Mutating a minibinder against a MerR family regulator

The target was a MerR family transcriptional regulator from Eubacteriales, possibly a single domain of it: MRIKEVAEEFGLLPTTLRFYEEKGLTPPVPRDAHGVRDYGEYERGWVKFIKCMRGAGCSIAMLQKYSRLCREGDETVPERLALLKAQYSALEEKERALKESLAVLRGKIDTYDQHLLQLEKKLRDTP

The starting minibinder had 64 residues: MTEEEFEMVLEIVYEYVFNPKEGSSDEARDVLNFFADELKDTDYADDYNRIREILLKYLDERDQ

Modelled complex:
């Protein structure tokens, strides 16, 4: 599969895919007889993984380290888990902040509706 | 290249330049140069190089 097709599939740029290979986020991509990148299922699986993890807020540096640790073998599983747990905790912090913001806005909306209902009641009860 | 695609490149560049945890100033300079080559034949080459010059100066000043 050619780089432009892979980029379109995952909503990325060809330059981004070249950057990911250059920085070791994805494995080296095989070239065909003409020197053109040919993405197989393995390389596409890595692109999908990196895209998903970037969407979850993982930094490029974290994913460089994670990908390197994967290539070093099963001895690095604890360190890989620690990286994932750290990102999960960072997302939990963002979730708590977002929930707090939603609660503030919900309170303003409810108060506004309550004021309208009280005004309507006063208008109906006035002889 | 669209303006949205150019902005996607800048997001990666800014992550390296403004987040020292991503890497050293030398790594940030390498990233700036990588995308200069990648964008050289696009409508955004001149805009990118103007930004690159500003960011290189920032990195030089930060390293002092």
């Amino acid at each position: 599969m050619r780089i432009k097709e892979v980029a379109e599939e995952f909503g990325l740029l060809p330059t981004t895919l070249r950057f990911y290979e250059e920085k070791g986020l994805t494995p080296p991509v095989p070239r065909d007889a003409h020197g053109v990148r040919d993405y197989g299922e393995y390389e596409r699986g890595w692109v999908k993984f990196i895209k998903c993890m970037r969407g979850a807020g993982c930094s490029i540096a974290m994913l460089q380290k994670y990908s390197r640790l994967c290539r070093e073998g099963d001895e690095t599983v604890p360190e890989r888990l620690a990286l994932l747990k750290a990102q999960y905790s960072a997302l939990e912090e963002k979730e708590r902040a977002l929930k707090e913001s939603l609660a503030v806005l919900r309170g303003k909306i409810d108060t506004y509706d309550q004021h309208l209902l009280q005004l309507e009641k006063k208008l109906r009860d006035t002889p | 290249m669209t303006e949205e695609e150019f902005e996607m490149v800048l997001e990666i560049v800014y992550e390296y330049v403004f987040n020292p945890k991503e890497g050293s100033s030398d790594e940030a300079r390498d990233v700036l140069n990588f995308f200069a080559d990648e964008l050289k034949d696009t409508d955004y080459a001149d805009d990118y190089n103007r930004i690159r010059e500003i960011l290189l100066k920032y990195l030089d000043e930060r390293d002092q």

The site was largely helical, with the target's hydrophobic Leu13, Phe19 and Ile60 bordered by Thr15, Arg18, Arg54 and Ser59. The binder met it with two helices and the loop between them. Nothing was measured in a lab: structures and outcomes alike were computed. Each trial mutated the current lead, the best binder up to that point.

Trial 1. After glutamate 22 to tryptophan, the binder was predicted to hold the target more loosely than the starting design. This loop glutamate had hydrogen-bonded to target Ser59 and the Ala61 backbone, and rested against Ala61. Tryptophan cannot accept hydrogen bonds as a carboxylate does, which may have mattered here.

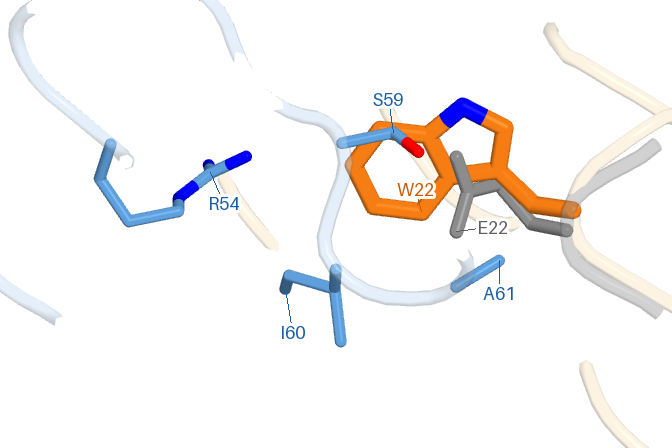
Glutamate 22 to tryptophan, with the old side chain gray, the new one orange, and target Arg54, Ser59, Ile60 and Ala61 blue. Here and below, any dashes link polar atoms that lie close in one sampled model; the text follows the consensus of the predictions, so the two can differ.

Trial 2. Glutamate 5 to asparagine with glutamate 22 to tyrosine probably loosened binding, by the prediction. Glu5, in the first helix, had lain against target Leu13, and the loop again gave up its carboxylate. The variant could not be placed reliably, and neither mutation could be singled out.

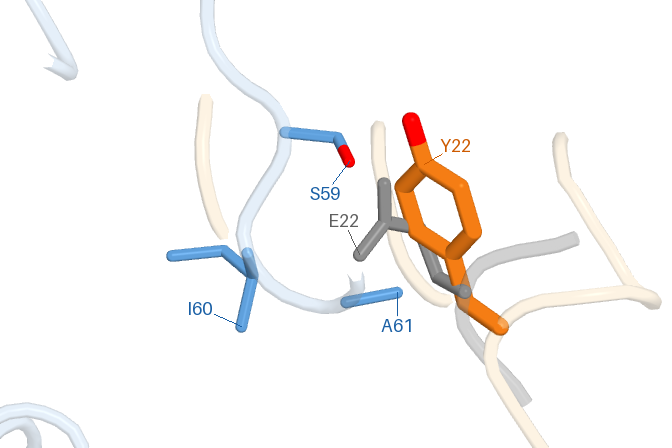
Glutamate 22 to tyrosine beside target Ser59, Ile60 and Ala61.

Trial 3. Glutamate 5 to leucine with phenylalanine 35 to leucine produced weaker computed binding than the current lead. Glu5 had met target Leu13, while Phe35, in the second helix, had met target Phe19. Losing that aromatic pairing was one possible cost, though either mutation could have been responsible.

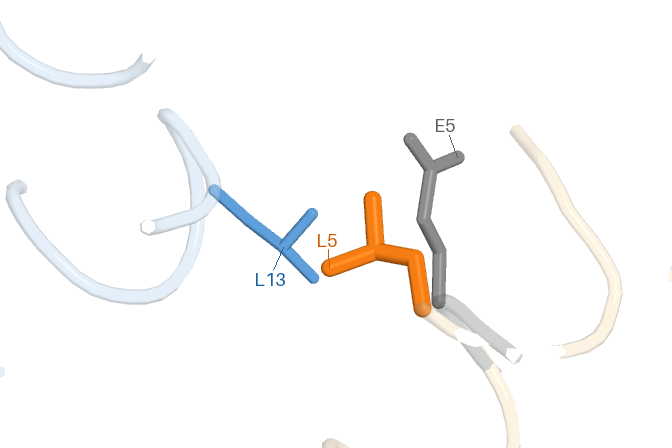
Glutamate 5 to leucine near target Leu13, overlaid on the earlier design's pose.

Trial 4. With valine 9 to alanine and isoleucine 12 to methionine, the binder was expected to grip less tightly. In the first helix, Val9 had only grazed target Leu13 and Thr15, whereas Ile12 sat against Phe19 and Ile60. Flexible methionine may have fitted that patch less well, but its effect was not isolated.

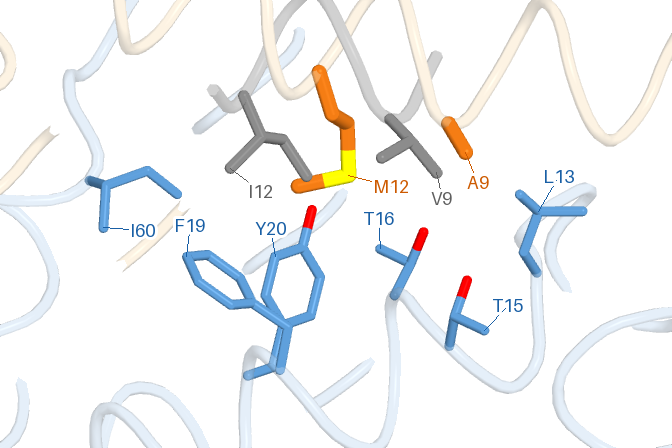
Isoleucine 12 to methionine and valine 9 to alanine, with target Leu13, Thr15, Phe19 and Ile60.

Trial 5. Valine 9 to alanine with valine 31 to leucine came out as probably looser in the modelling. Val31, in the second helix, had touched target Phe19, and a larger leucine might have crowded the ring. Trimming the binder's peripheral Val9, shared with the previous trial, could also have accounted for it.

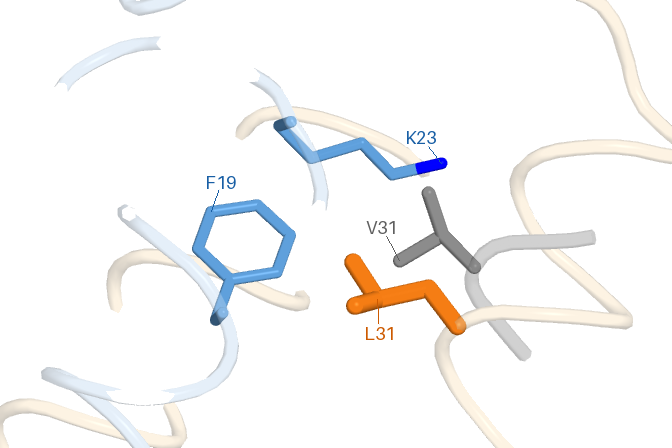
Valine 31 to leucine beside target Phe19 and Lys23.

Trial 6. Isoleucine 12 to valine, compared with the current lead, gave weaker predicted binding. Valine keeps the branching but is one carbon smaller, suggesting that isoleucine's full bulk helped cover target Phe19 and Ile60.

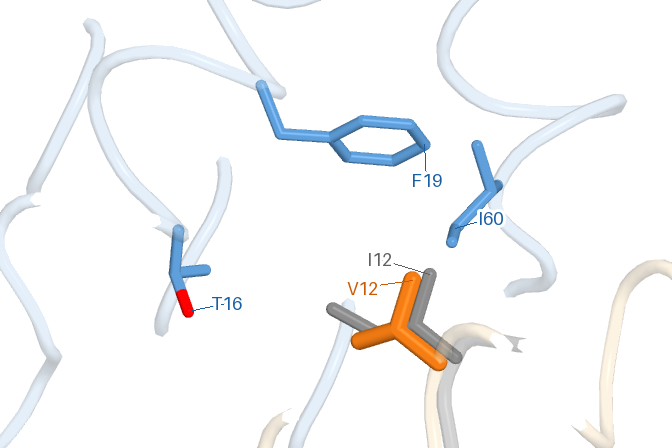
Isoleucine 12 to valine among target Thr16, Phe19 and Ile60.

Trial 7. After phenylalanine 34 to tyrosine, the modelled hold on the target was looser. This second-helix ring had nestled against target Arg18, Phe19 and Glu22. An added hydroxyl may have lacked room or a hydrogen-bond partner, although there was no dependable structure to check.

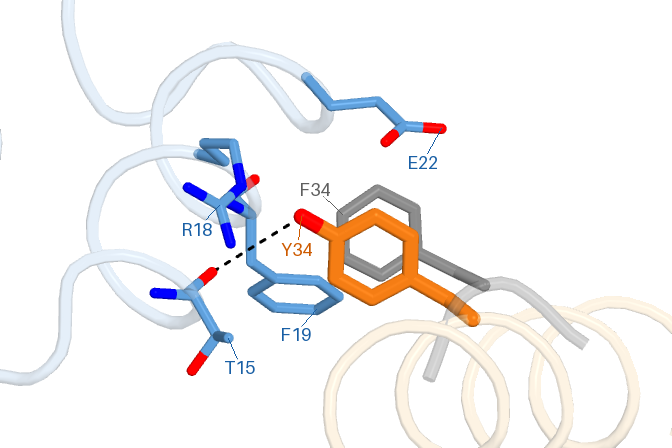
Phenylalanine 34 to tyrosine with target Thr15, Arg18, Phe19 and Glu22.

Trial 8. For glutamate 15 to glutamine, the prediction pointed to looser binding. From the first helix, Glu15 had formed a salt bridge with target Arg54, touched Ile60 and hydrogen-bonded to its backbone. Glutamine is nearly the same size but neutral, so the missing charge was the likeliest cause.

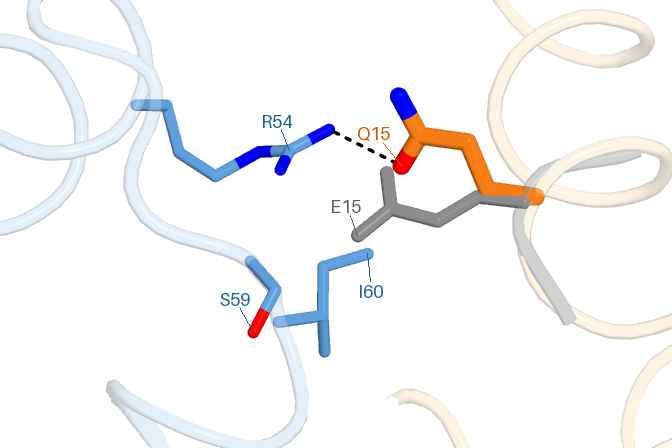
Glutamate 15 to glutamine beside target Arg54, Ser59 and Ile60.

Trial 9. Tyrosine 16 to isoleucine with glutamate 38 to leucine lowered the computed affinity. Tyr16, in the first helix, had leaned on target Phe19 and Ile60 and hydrogen-bonded to Gln64. Glu38, in the second, had made a hydrogen bond to target Thr15 and a salt bridge to Arg18. Neither replacement could supply those polar contacts, and either loss may have counted. The starting design remained the current lead.

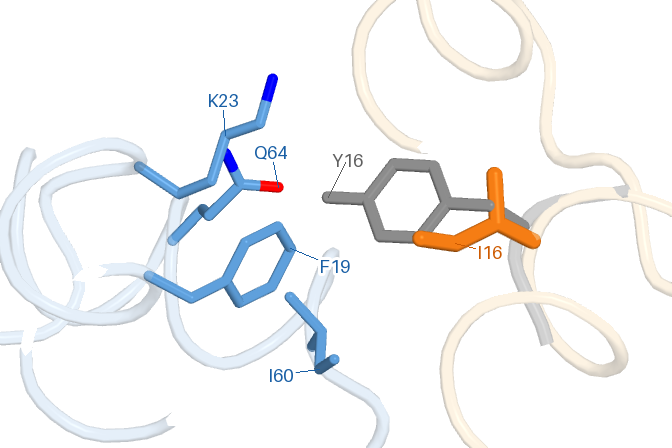
Tyrosine 16 to isoleucine, overlaid on the earlier design's pose, with target Phe19, Lys23, Ile60 and Gln64.

Trial 10. After glutamate 22 to tryptophan and glycine 23 to serine, the binder was predicted to hold on more tightly, and both mutations were kept. Trp22 lay against target Ala61 without the glutamate's hydrogen bonds. Since tryptophan alone had fared worse, serine made the difference in this pairing, yet neither Gly23 nor Ser23 consistently touched the target. The contacts did not explain the gain; perhaps replacing glycine restrained the loop.

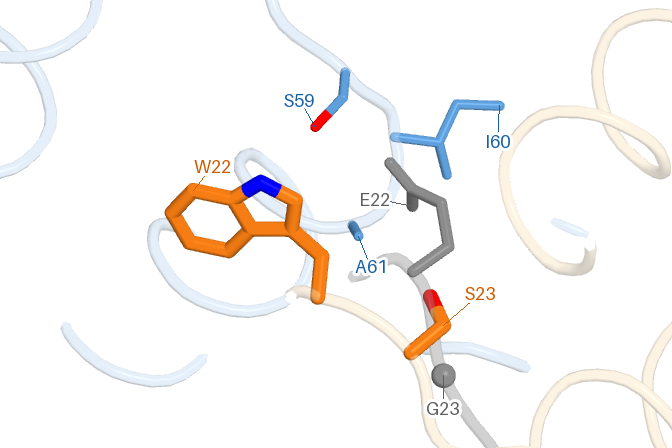
Glutamate 22 to tryptophan and glycine 23 to serine near target Ser59, Ile60 and Ala61.

Trial 11. Methionine 1 to isoleucine was computed as probably far looser than the new lead. The binder's terminal Met1 had merely brushed target Leu13, too little contact to explain so large a drop.

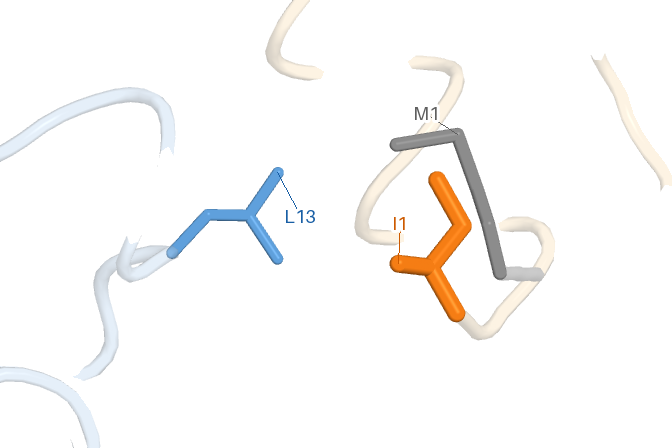
Methionine 1 to isoleucine near target Leu13.

Trial 12. Methionine 8 to phenylalanine with phenylalanine 35 to tyrosine produced much weaker predicted binding. Met8, in the first helix, had rested on target Leu13, and Phe35 on target Phe19. Both replacements were bulkier and either might have disturbed the fit, but no reliable arrangement emerged.

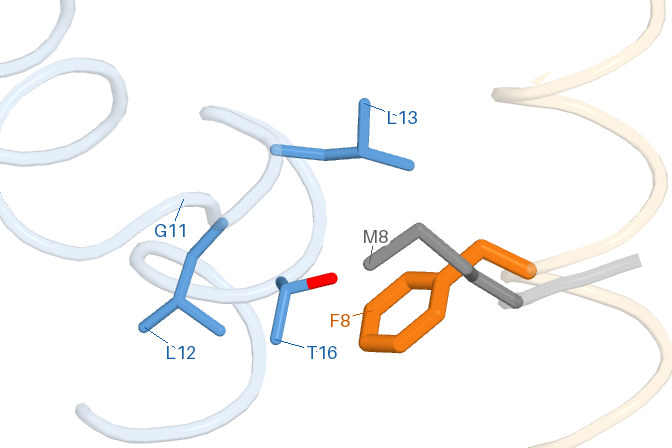
Methionine 8 to phenylalanine with target Gly11, Leu12, Leu13 and Thr16.

Trial 13. With glutamate 5 to valine, the binder was expected to hold far more loosely. Glu5 had lain against target Leu13, yet a hydrophobic replacement did not help. The variants carrying asparagine or leucine here had also lost ground, so the charge may have mattered, although no salt bridge was seen to explain it.

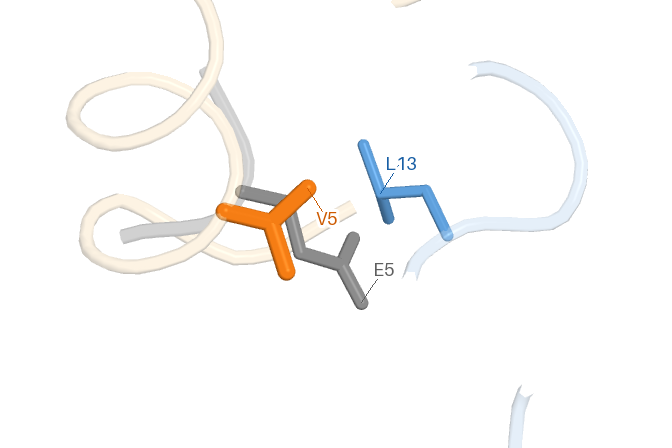
Glutamate 5 to valine beside target Leu13.

Trial 14. Tyrosine 16 to methionine probably tightened binding, by the prediction, and was carried forward. Met16 kept the contact with target Ile60 but gave up Phe19 and the hydrogen bond to Gln64. Meanwhile, binder Glu15 settled against target Ser59, and binder Ile12 lost touch with target Ile60. The slimmer, more flexible side chain may have let the helix seat differently.

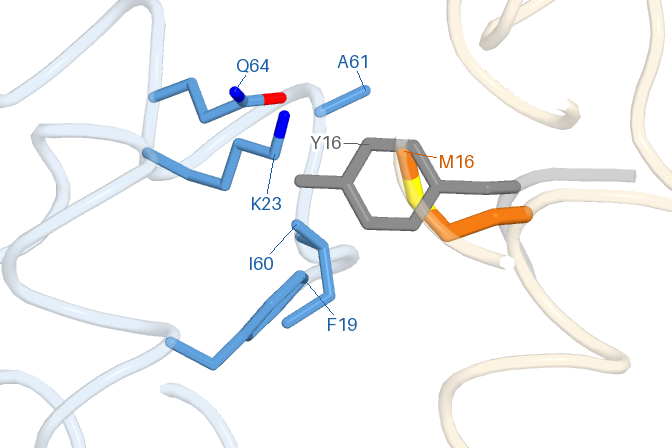
Tyrosine 16 to methionine among target Phe19, Lys23, Ile60, Ala61 and Gln64.

Trial 15. Glutamate 15 to aspartate gave tighter computed binding than the current lead and was retained. Asp15 preserved the target contacts, namely the Arg54 salt bridge, Ser59 packing and Ile60 backbone hydrogen bond, and also pressed against Ile60. Along the binder's helix, Met8 reached target Leu12, Glu11 formed a salt bridge with target Arg54, and Ile12 met target Thr16. The same charge on a shorter side chain plausibly drew the helix closer.

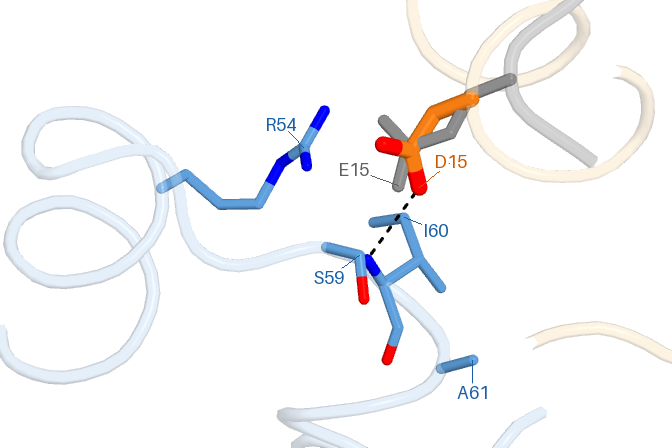
Glutamate 15 to aspartate with target Arg54, Ser59, Ile60 and Ala61.

Trial 16. After asparagine 19 to aspartate and tryptophan 22 to tyrosine, the modelled grip was tighter, and both mutations joined the current lead. In the binder's loop, Asn19 had only skimmed target Ser59, whereas Asp19 hydrogen-bonded to it. Tyr22 covered target Ala61, Met62 and Leu83, as Trp22 had by then, and binder Met16 gained contact with Ala61. A carboxylate suits a serine hydroxyl, but the credit could not be divided between the mutations.

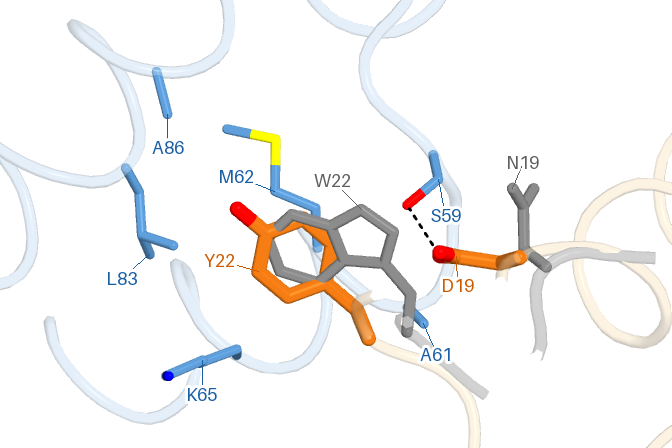
Tryptophan 22 to tyrosine and asparagine 19 to aspartate, with target Ser59, Ala61, Met62 and Leu83.

Trial 17. For aspartate 15 to glutamine with methionine 16 to asparagine, the prediction pointed to far looser binding, and the pair was dropped. One removed the charge facing target Arg54, echoing trial 8. The other put a short polar group where methionine had covered target Ile60 and Ala61. Either or both could have caused the loss.

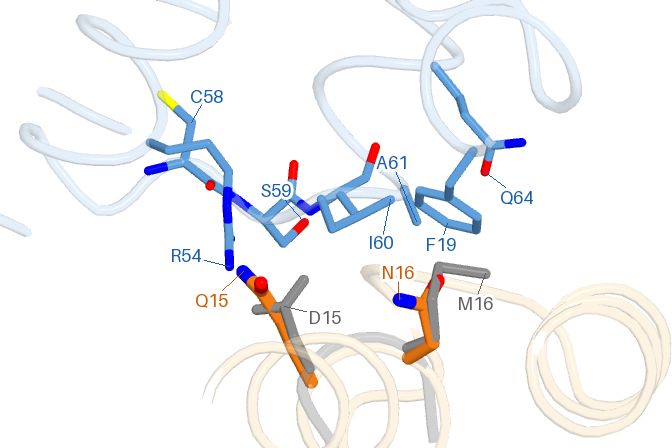
Aspartate 15 to glutamine and methionine 16 to asparagine, overlaid on the earlier design's pose, with target Arg54, Ser59, Ile60 and Ala61.

The best design came from trial 16 and carried Asp15, Met16, Asp19, Tyr22 and Ser23. Its interface was modelled with confidence, and its predicted binding was far better than at the start: MTEEEFEMVLEIVYDMVFDPKYSSSDEARDVLNFFADELKDTDYADDYNRIREILLKYLDERDQ

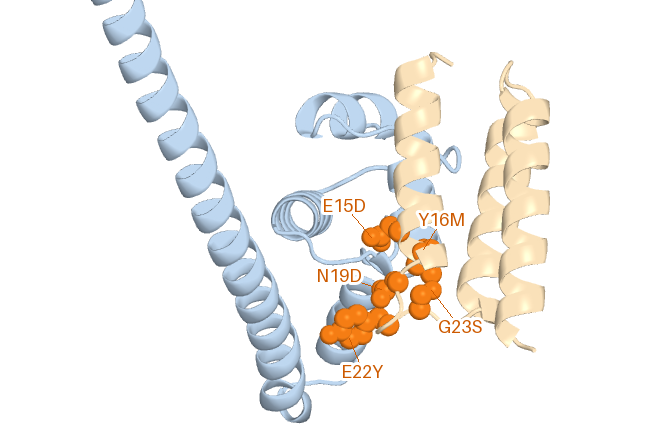
The final complex, with the target pale blue, the binder pale orange, and side chains that differ from the start as orange spheres.

Against this target, the predictions favored a closely fitted hydrophobic center. Binder Ile12, Val31, Phe34 and Phe35 surrounded target Phe19, binder Ile12 and Met16 covered target Ile60, and binder Met8 lay on target Leu12 and Leu13. Around that center they favored acidic side chains: a short one at 15 for target Arg54 and the Ile60 backbone, Asp19 for target Ser59, and Glu38 for target Thr15 and Arg18, although the last two were never varied alone. An aromatic at binder position 22 suited target Ala61, Met62 and Leu83, but was favored only in designs that also had Ser23.

The predictions argued against neutralizing binder position 15, shortening Ile12, adding a hydroxyl to Phe34, or replacing Glu5. Even a conservative mutation at Met1 was costly, so a light contact was no assurance that a position could be changed freely.